Target, a dimethylsulfoniopropionate lyase family protein from Nereida: MHIQNNTKVLNEFIIAAKTAYLSRTQDPHLIASLNKFFAAIEETAPEAEVVSGRVSACQHMDEVLANCSFLDPDLQFLMRKFEEIEPWLKWRIRHGGNDAASDNFASNHANAIIIGPGGLKNPGSLQLGVTLLAPNVRYPDHRHSPEETYLVISSGDFRNELQEWVQVSEGGTFYNQHNITHAMRSLDIPLFAFWALLK

Starting design, a 76-residue minibinder: SSKFVEADIYLVKLSKNKTLVLILFQDSKNKVYIIKIANLSKEEIKKLLPKIIEELIKQGKISKDAKIKFHFKEIN

In silico complex, binder last:
């Protein structure tokens, strides 16, 4: 049982994520939501056992990790802890529509829930996870009820109904309000970002 | 500003020659201030803490009468 041996690492990952998100968020309402989000995660016991696995797009994590030395120090801390917890994650492909997806999308993306159903903790309605795109991939148009904040580690383009395509650099954030249609795309490097699904 | 503040100070070793100090000040209303300082030792940050707190008081972020509880945590 590996999660019991990694409770310290998971807690350190959560501190790294909390500080990275909060230090890059200036909207008082979003700050309040993120504080409640991370408090709920911290109060939740880790899952005793998890199923782990990778998909083909996960090979692109090597390039993401190789470039982490160029990140701000707190993002370097976050990515070191992510690398330590990553073997426990269940990487998956999207089960949904392909509206405006690139032809290469199906075999060239990966998602993983860190906090949420099938993750390392499950506080109920909250999720923290990651999305990885191989280079030159367009993620389909999609929407969901919870509001969402991306924290970008490896740059790519983001859009929603209120914002046309904008490139978000390493350490940048992108906000999606409730039920808004949104999409992402990678350019000549992999896209890698954390996402936080808030109420 | 609140009269009760928690100050969590994380001393992170990123590599042999790189460190990060994360200071998270959080009050009872969950108002949070994060300070990030690269490549300082524990002794250096302890020496800087009074000046950091003084600046936060000056900016109105922490009350001058605040009771601050400090927690030092090392992450290797």
């Amino acid at each position: 049982m590996h999660i019991q041996n990694n409770t310290k690492v998971l807690n350190e990952f959560i501190i790294a994520a909390k500080t990275a998100y909060l230090s890059r968020t200036q909207d008082p309402h979003l700050i309040a939501s993120l504080n409640k989000f991370f408090a709920a995660i911290e109060e939740t016991a880790p899952e005793a056992e998890v199923v782990s696995g990778r998909v083909s797009a996960c090979q692109h994590m090597d390039e993401v990790l190789a470039n982490c030395s160029f990140l701000d120090p707190d993002l370097q801390f976050l990515m070191r802890k992510f690398e330590e917890i990553e073997p426990w994650l269940k990487w998956r492909i999207r089960h949904g529509g392909n509206d405006a997806a690139s032809d290469n999308f199906a075999s060239n993306h990966a998602n993983a829930i860190i906090i949420g159903p099938g993750g390392l903790k499950n506080p109920g309605s909250l999720q923290l996870g990651v999305t990885l795109l191989a280079p030159n991939v367009r993620y389909p148009d999609h929407r969901h009820s919870p509001e969402e904040t991306y924290l970008v580690i490896s740059s790519g383009d983001f859009r929603n109904e209120l914002q046309e395509w904008v490139q978000v650099s390493e350490g940048g954030t992108f906000y999606n309000q409730h039920n808004i249609t949104h999409a992402m795309r990678s350019l000549d490097i992999p896209l890698f970002a954390f996402w936080a699904l808030l109420k | 500003s609140s009269k009760f503040v928690e100050a969590d100070i994380y001393l992170v070793k990123l590599s042999k020659n790189k460190t990060l100090v994360l200071i998270l000040f959080q009050d009872s209303k969950n108002k949070v201030y994060i300070i990030k300082i690269a490549n300082l030792s524990k002794e250096e940050i302890k020496k800087l803490l009074p000046k950091i707190i003084e600046e936060l008081i000056k900016q109105g972020k922490i009350s001058k009468d605040a009771k601050i509880k400090f927690h030092f945590k090392e992450i290797n």

The site is helical. It combines the target's nonpolar I15, L22, P73 and F77 with polar T19, S23 and N35 and charged residues including K18, D74, R80 and K81. The binder faces it with four strands. All structures here are computed, and so is each verdict on whether a swap strengthens, weakens or maintains binding; nothing is measured.

## Trial 1

Problem: Binder Q26 grazes target K18, while binder K36 hydrogen-bonds to target S23 and forms a salt bridge with D74, near the like-charged R24. What does Q26L+K36Q do?

Solution: Predicted affinity falls sharply. Neither new residue keeps a steady contact, although binder L24 gains packing against target T19. Neutral glutamine cannot form the salt bridge, a likely cost, but Q26L may contribute.

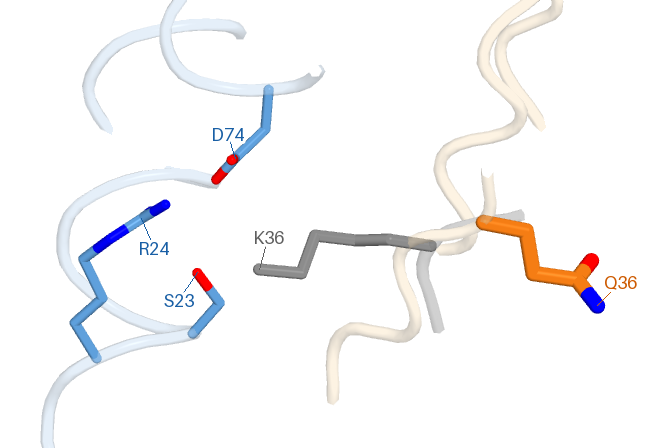
K36Q beside target S23, R24 and D74, with the old side chain gray, the new one orange and target residues blue. The close-ups each come from a single predicted structure, whose polar contacts are dashed; the description keeps to bonds found in a majority of the models.

## Trial 2

Problem: Binder K18 brushes target S69 and Q76, and binder I34 rests against target T19, L22 and S23. How does K18T+I34L fare?

Solution: Predicted binding is greatly reduced. The leucine keeps target T19 and S23 but loses L22, while binder V32 picks up target N35. Isoleucine's branching may fit this patch better, though the two swaps are not tested separately.

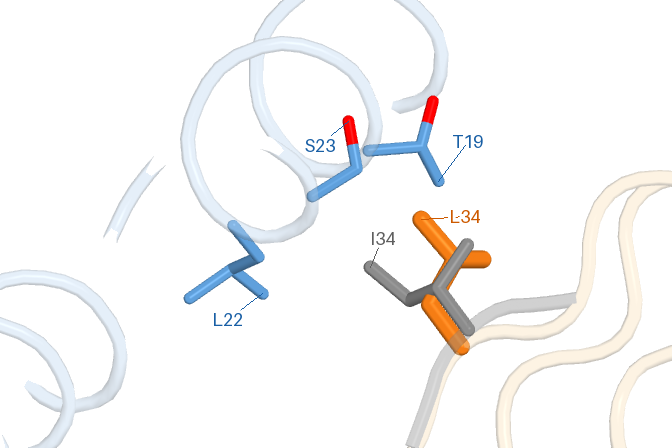
I34L with target T19, L22 and S23.

## Trial 3

Problem: Binder L22, on strand 2, lies against target T19 and F77; binder K31, on strand 3, has no steady partner. What follows from L22I+K31N?

Solution: Predicted affinity rises, and both swaps enter the running best. Binder I22 keeps the same partners, and N31 just reaches target N35. Binder Q26 gains a hydrogen bond to target K18, and binder V32 settles against target L22 and N35. Isoleucine favors strands and may help seat the sheet, but the credit belongs to the pair.

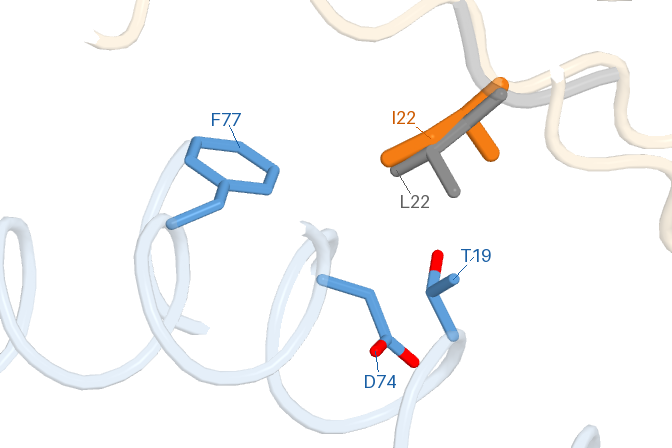
L22I with target T19, D74 and F77.

## Trial 4

Problem: On strand 1, binder K13 makes a backbone hydrogen bond with target R80, and binder L14 covers target P73, Q76 and F77. What about K13R+L14Y?

Solution: Predicted binding drops far below the running best, and the binder cannot be placed reliably. Arginine preserves both charge and backbone, so tyrosine's bulk is the likelier problem.

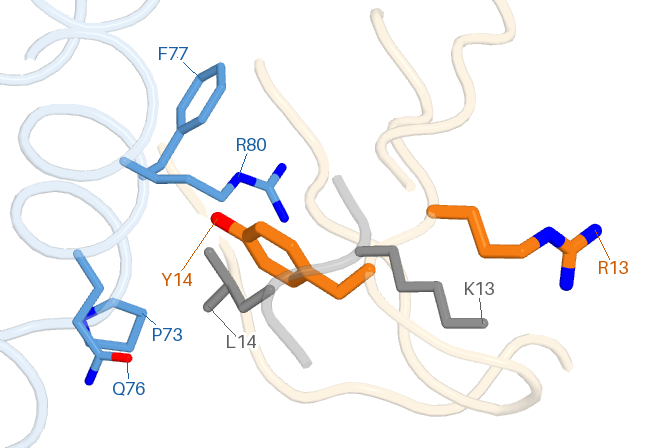
K13R+L14Y overlaid on the earlier pose, with target P73, Q76, F77 and R80.

## Trial 5

Problem: Binder L14 and L20 share target P73, binder I22 meets target T19 and F77, and binder I34 meets target T19 and L22. What does L14E+L20N+I22T+I34Q bring?

Solution: The loss in predicted affinity is large, and no dependable pose emerges. Making these side chains polar probably removes much of the greasy surface that binding would shield from water.

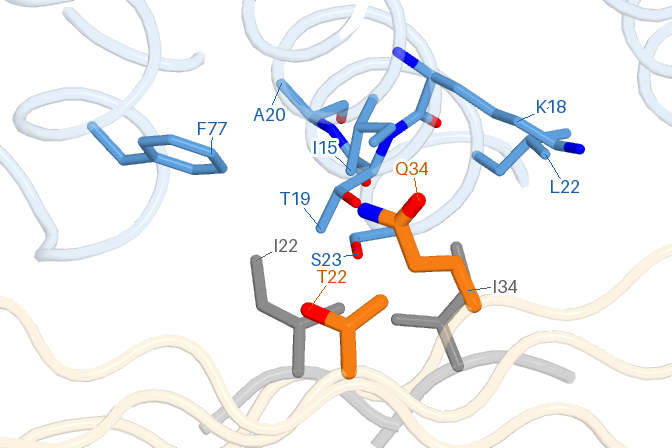
I22T+I34Q on the earlier pose, with target residues including T19, L22, S23 and F77.

## Trial 6

Problem: Binder L20 touches target P73 and D74, and binder I22 touches target T19 and F77. Binder K36 pairs with target D74, while binder N76 has a backbone hydrogen bond with target R80. How does L20I+I22V+K36G+N76L compare?

Solution: Predicted affinity falls steeply, leaving the pose uncertain. Glycine gives up the salt bridge and tends to destabilize strands, while valine is shorter than isoleucine; either could matter.

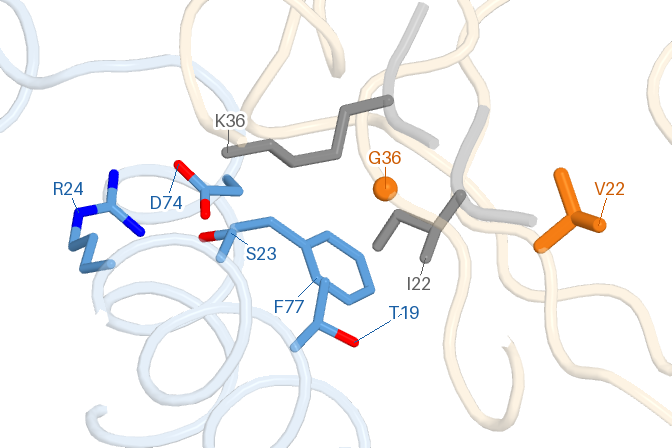
I22V+K36G with target T19, S23, R24, D74 and F77.

## Trial 7

Problem: Binder Y10 leans on target I15, while binder L14, I22 and I75 all contact target F77. What happens with Y10M+L14R+I22Y+I75Y?

Solution: Predicted binding is much reduced, with no trustworthy placement. A charge and two large rings may disrupt the aliphatic packing around target F77, though no single swap can be blamed.

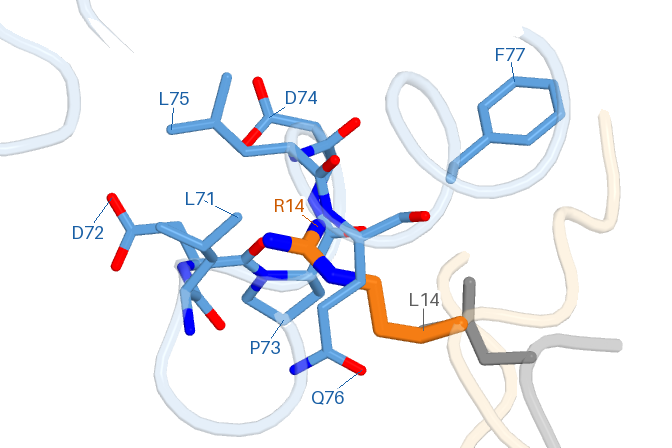
L14R on the earlier pose, with target L71 through F77.

## Trial 8

Problem: Binder K18 skims target Q76, and binder I34 sits on target T19 and L22. What is the effect of K18N+I34K?

Solution: Predicted affinity is far lower, and the new contacts cannot be read reliably. Lysine at position 34 would put a charge against target L22, plausibly a poor exchange for nonpolar packing.

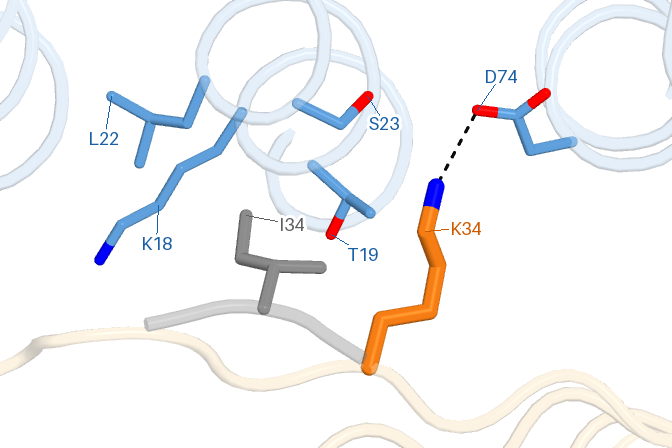
I34K with target K18, T19, L22, S23 and D74.

## Trial 9

Problem: Binder Q26 hydrogen-bonds to target K18, and binder K36 pairs with target D74. Binder I75 contacts target E12 and F77, and binder N76 has its backbone bond with target R80. Where does Q26Y+K36L+I75Q+N76W lead?

Solution: It leads to a steep fall in predicted affinity and an unresolved pose. Losing the salt bridge and placing polar glutamine by target F77 are both plausible causes, as is the added aromatic bulk.

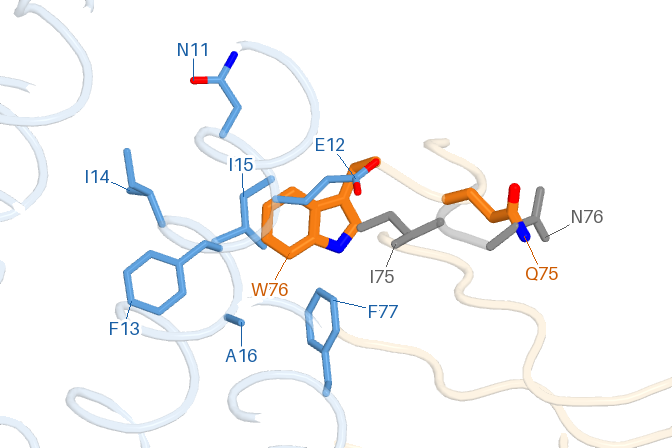
I75Q+N76W on the earlier pose, with target residues including E12, I15 and F77.

## Trial 10

Problem: Binder Y10 contacts target I15, and binder V32 lies among target K18, L22 and N35. How does Y10V+V32N perform?

Solution: Predicted binding is strongly reduced, and no convincing complex forms. Valine may be too short to reach target I15, and asparagine may suit target L22 poorly.

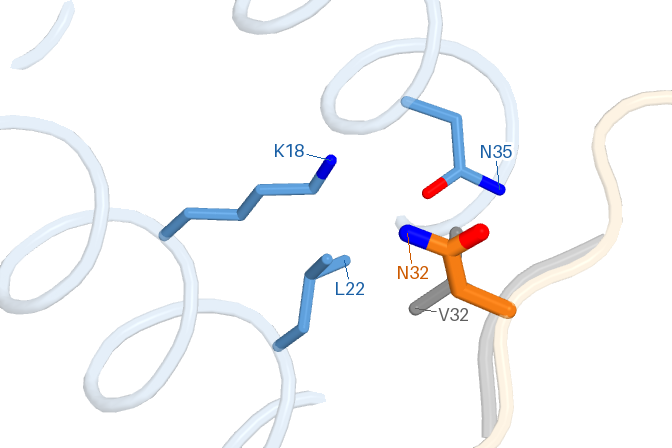
V32N on the earlier pose, with target K18, L22 and N35.

## Trial 11

Problem: Binder I9 has no steady contact, binder K18 and L24 graze target Q76 and T19 respectively, and binder I34 presses on target T19 and L22. What does I9T+K18Q+L24I+I34V do?

Solution: Predicted affinity drops heavily. Without a reliable pose, contacts cannot explain why. Valine may underfill the space at position 34, or I9T may disturb the binder's own fold.

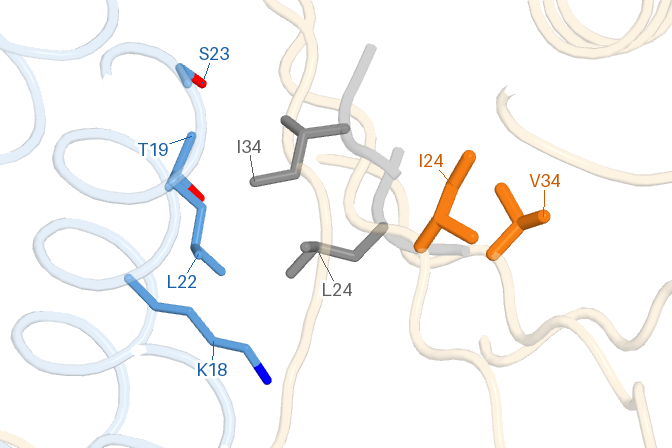
L24I+I34V on the earlier pose, with target K18, T19, L22 and S23.

## Trial 12

Problem: On strand 2, binder L20 abuts target P73 and D74, and binder I22 abuts target T19 and F77. What comes of L20R+I22V?

Solution: A large fall in predicted affinity follows, with the binder's position in doubt. Arginine could in principle pair with target D74, but leucine's compact packing may be worth more. I22V, also present in trial 6, could equally be responsible.

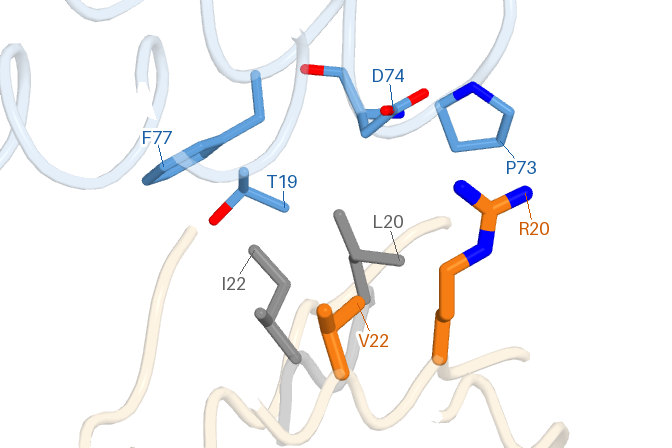
L20R+I22V with target T19, P73, D74 and F77.

## Trial 13

Problem: Neither binder N17, in a loop, nor I37, on strand 3, steadily touches the target. How does N17K+I37A fare?

Solution: Predicted binding is essentially unchanged, so neither swap is kept. Both positions stay off the interface. Shifts elsewhere may cancel out: for example, binder N30 gains a hydrogen bond to target N35 as binder Q26 loses its bond to target K18.

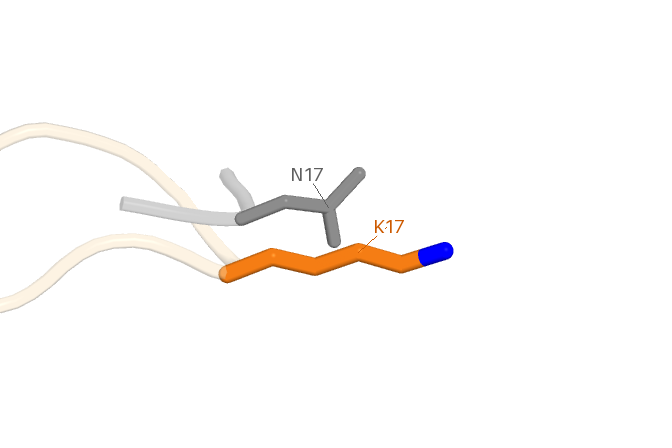
N17K, with no target residue near enough to draw.

## Trial 14

Problem: Binder E6 on strand 1, A38 on strand 3 and S63 in a loop lack steady contacts, while binder N76 has its backbone bond with target R80. What follows from E6T+A38E+S63H+N76D?

Solution: Predicted binding is improved, and all four swaps join the running best. Binder E38 reaches target P73, and binder D76 makes backbone hydrogen bonds with target R80 and K81. Binder L14 adds a backbone bond with target R80, while binder I34 and I75 gain target S23 and I15 respectively. Binder Q26, V32 and K36 lose their respective contacts with target K18, L22 and T19. Aspartate's negative charge probably suits the basic patch, although no swap is tested alone.

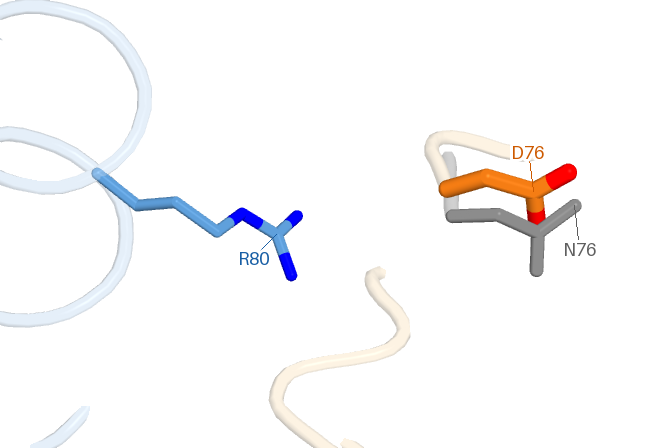
N76D with target R80.

## Trial 15

Problem: Binder L20 and I22 together span target P73, D74, T19 and F77. Binder V32 touches target N35, and binder I34 covers target T19, L22 and S23. What happens with L20V+I22E+V32I+I34T?

Solution: Predicted affinity plunges, and no credible pose remains. Burying glutamate against target F77, near acidic D74, is probably costly, and threonine offers less nonpolar surface at position 34.

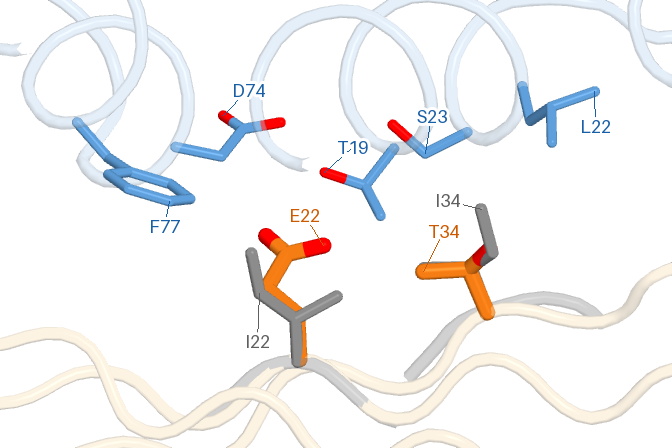
I22E+I34T on the earlier pose, with target T19, L22, S23, D74 and F77.

## The overall best

The design from trial 14 carries E6T+L22I+K31N+A38E+S63H+N76D. Its predicted affinity is higher than the starting design's, and its interface is modelled with confidence.

Final sequence: SSKFVTADIYLVKLSKNKTLVIILFQDSKNNVYIIKIENLSKEEIKKLLPKIIEELIKQGKIHKDAKIKFHFKEID

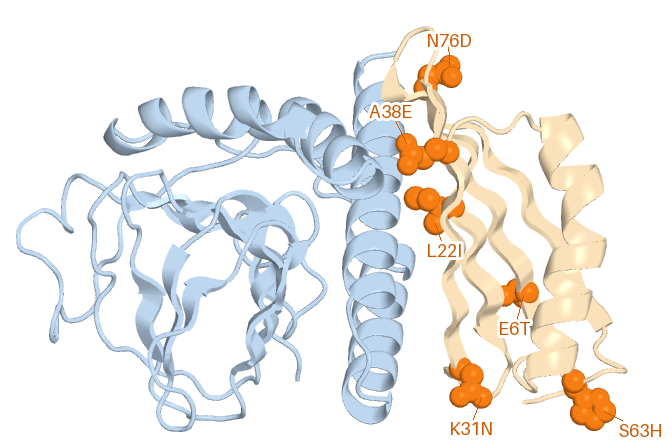
The final complex, with the target pale blue, the binder pale orange and side chains that differ from the start as orange spheres.

The predictions favor a binder with a closely fitted nonpolar face. Binder V12, L14, I22 and I75 gather around target F77, binder L20 covers target P73, and binder Y10 lies on target I15 and T19. Binder I34 fits target T19, L22 and S23; every variant replacing it has much lower predicted affinity, even with leucine or valine.

Around that face, the predictions favor complementary charges: binder K36 opposite target D74, and binder D76 near target R80 and K81, where backbone hydrogen bonds also form.

Because the swaps always come in groups, these preferences are inferences. They argue against charged, polar or bulky aromatic side chains at binder positions 14, 22 and 75, and against polar or charged ones at 20, 32 and 34. They also advise against shrinking binder Y10 or I22, reshaping I34, or giving up the K36 salt bridge.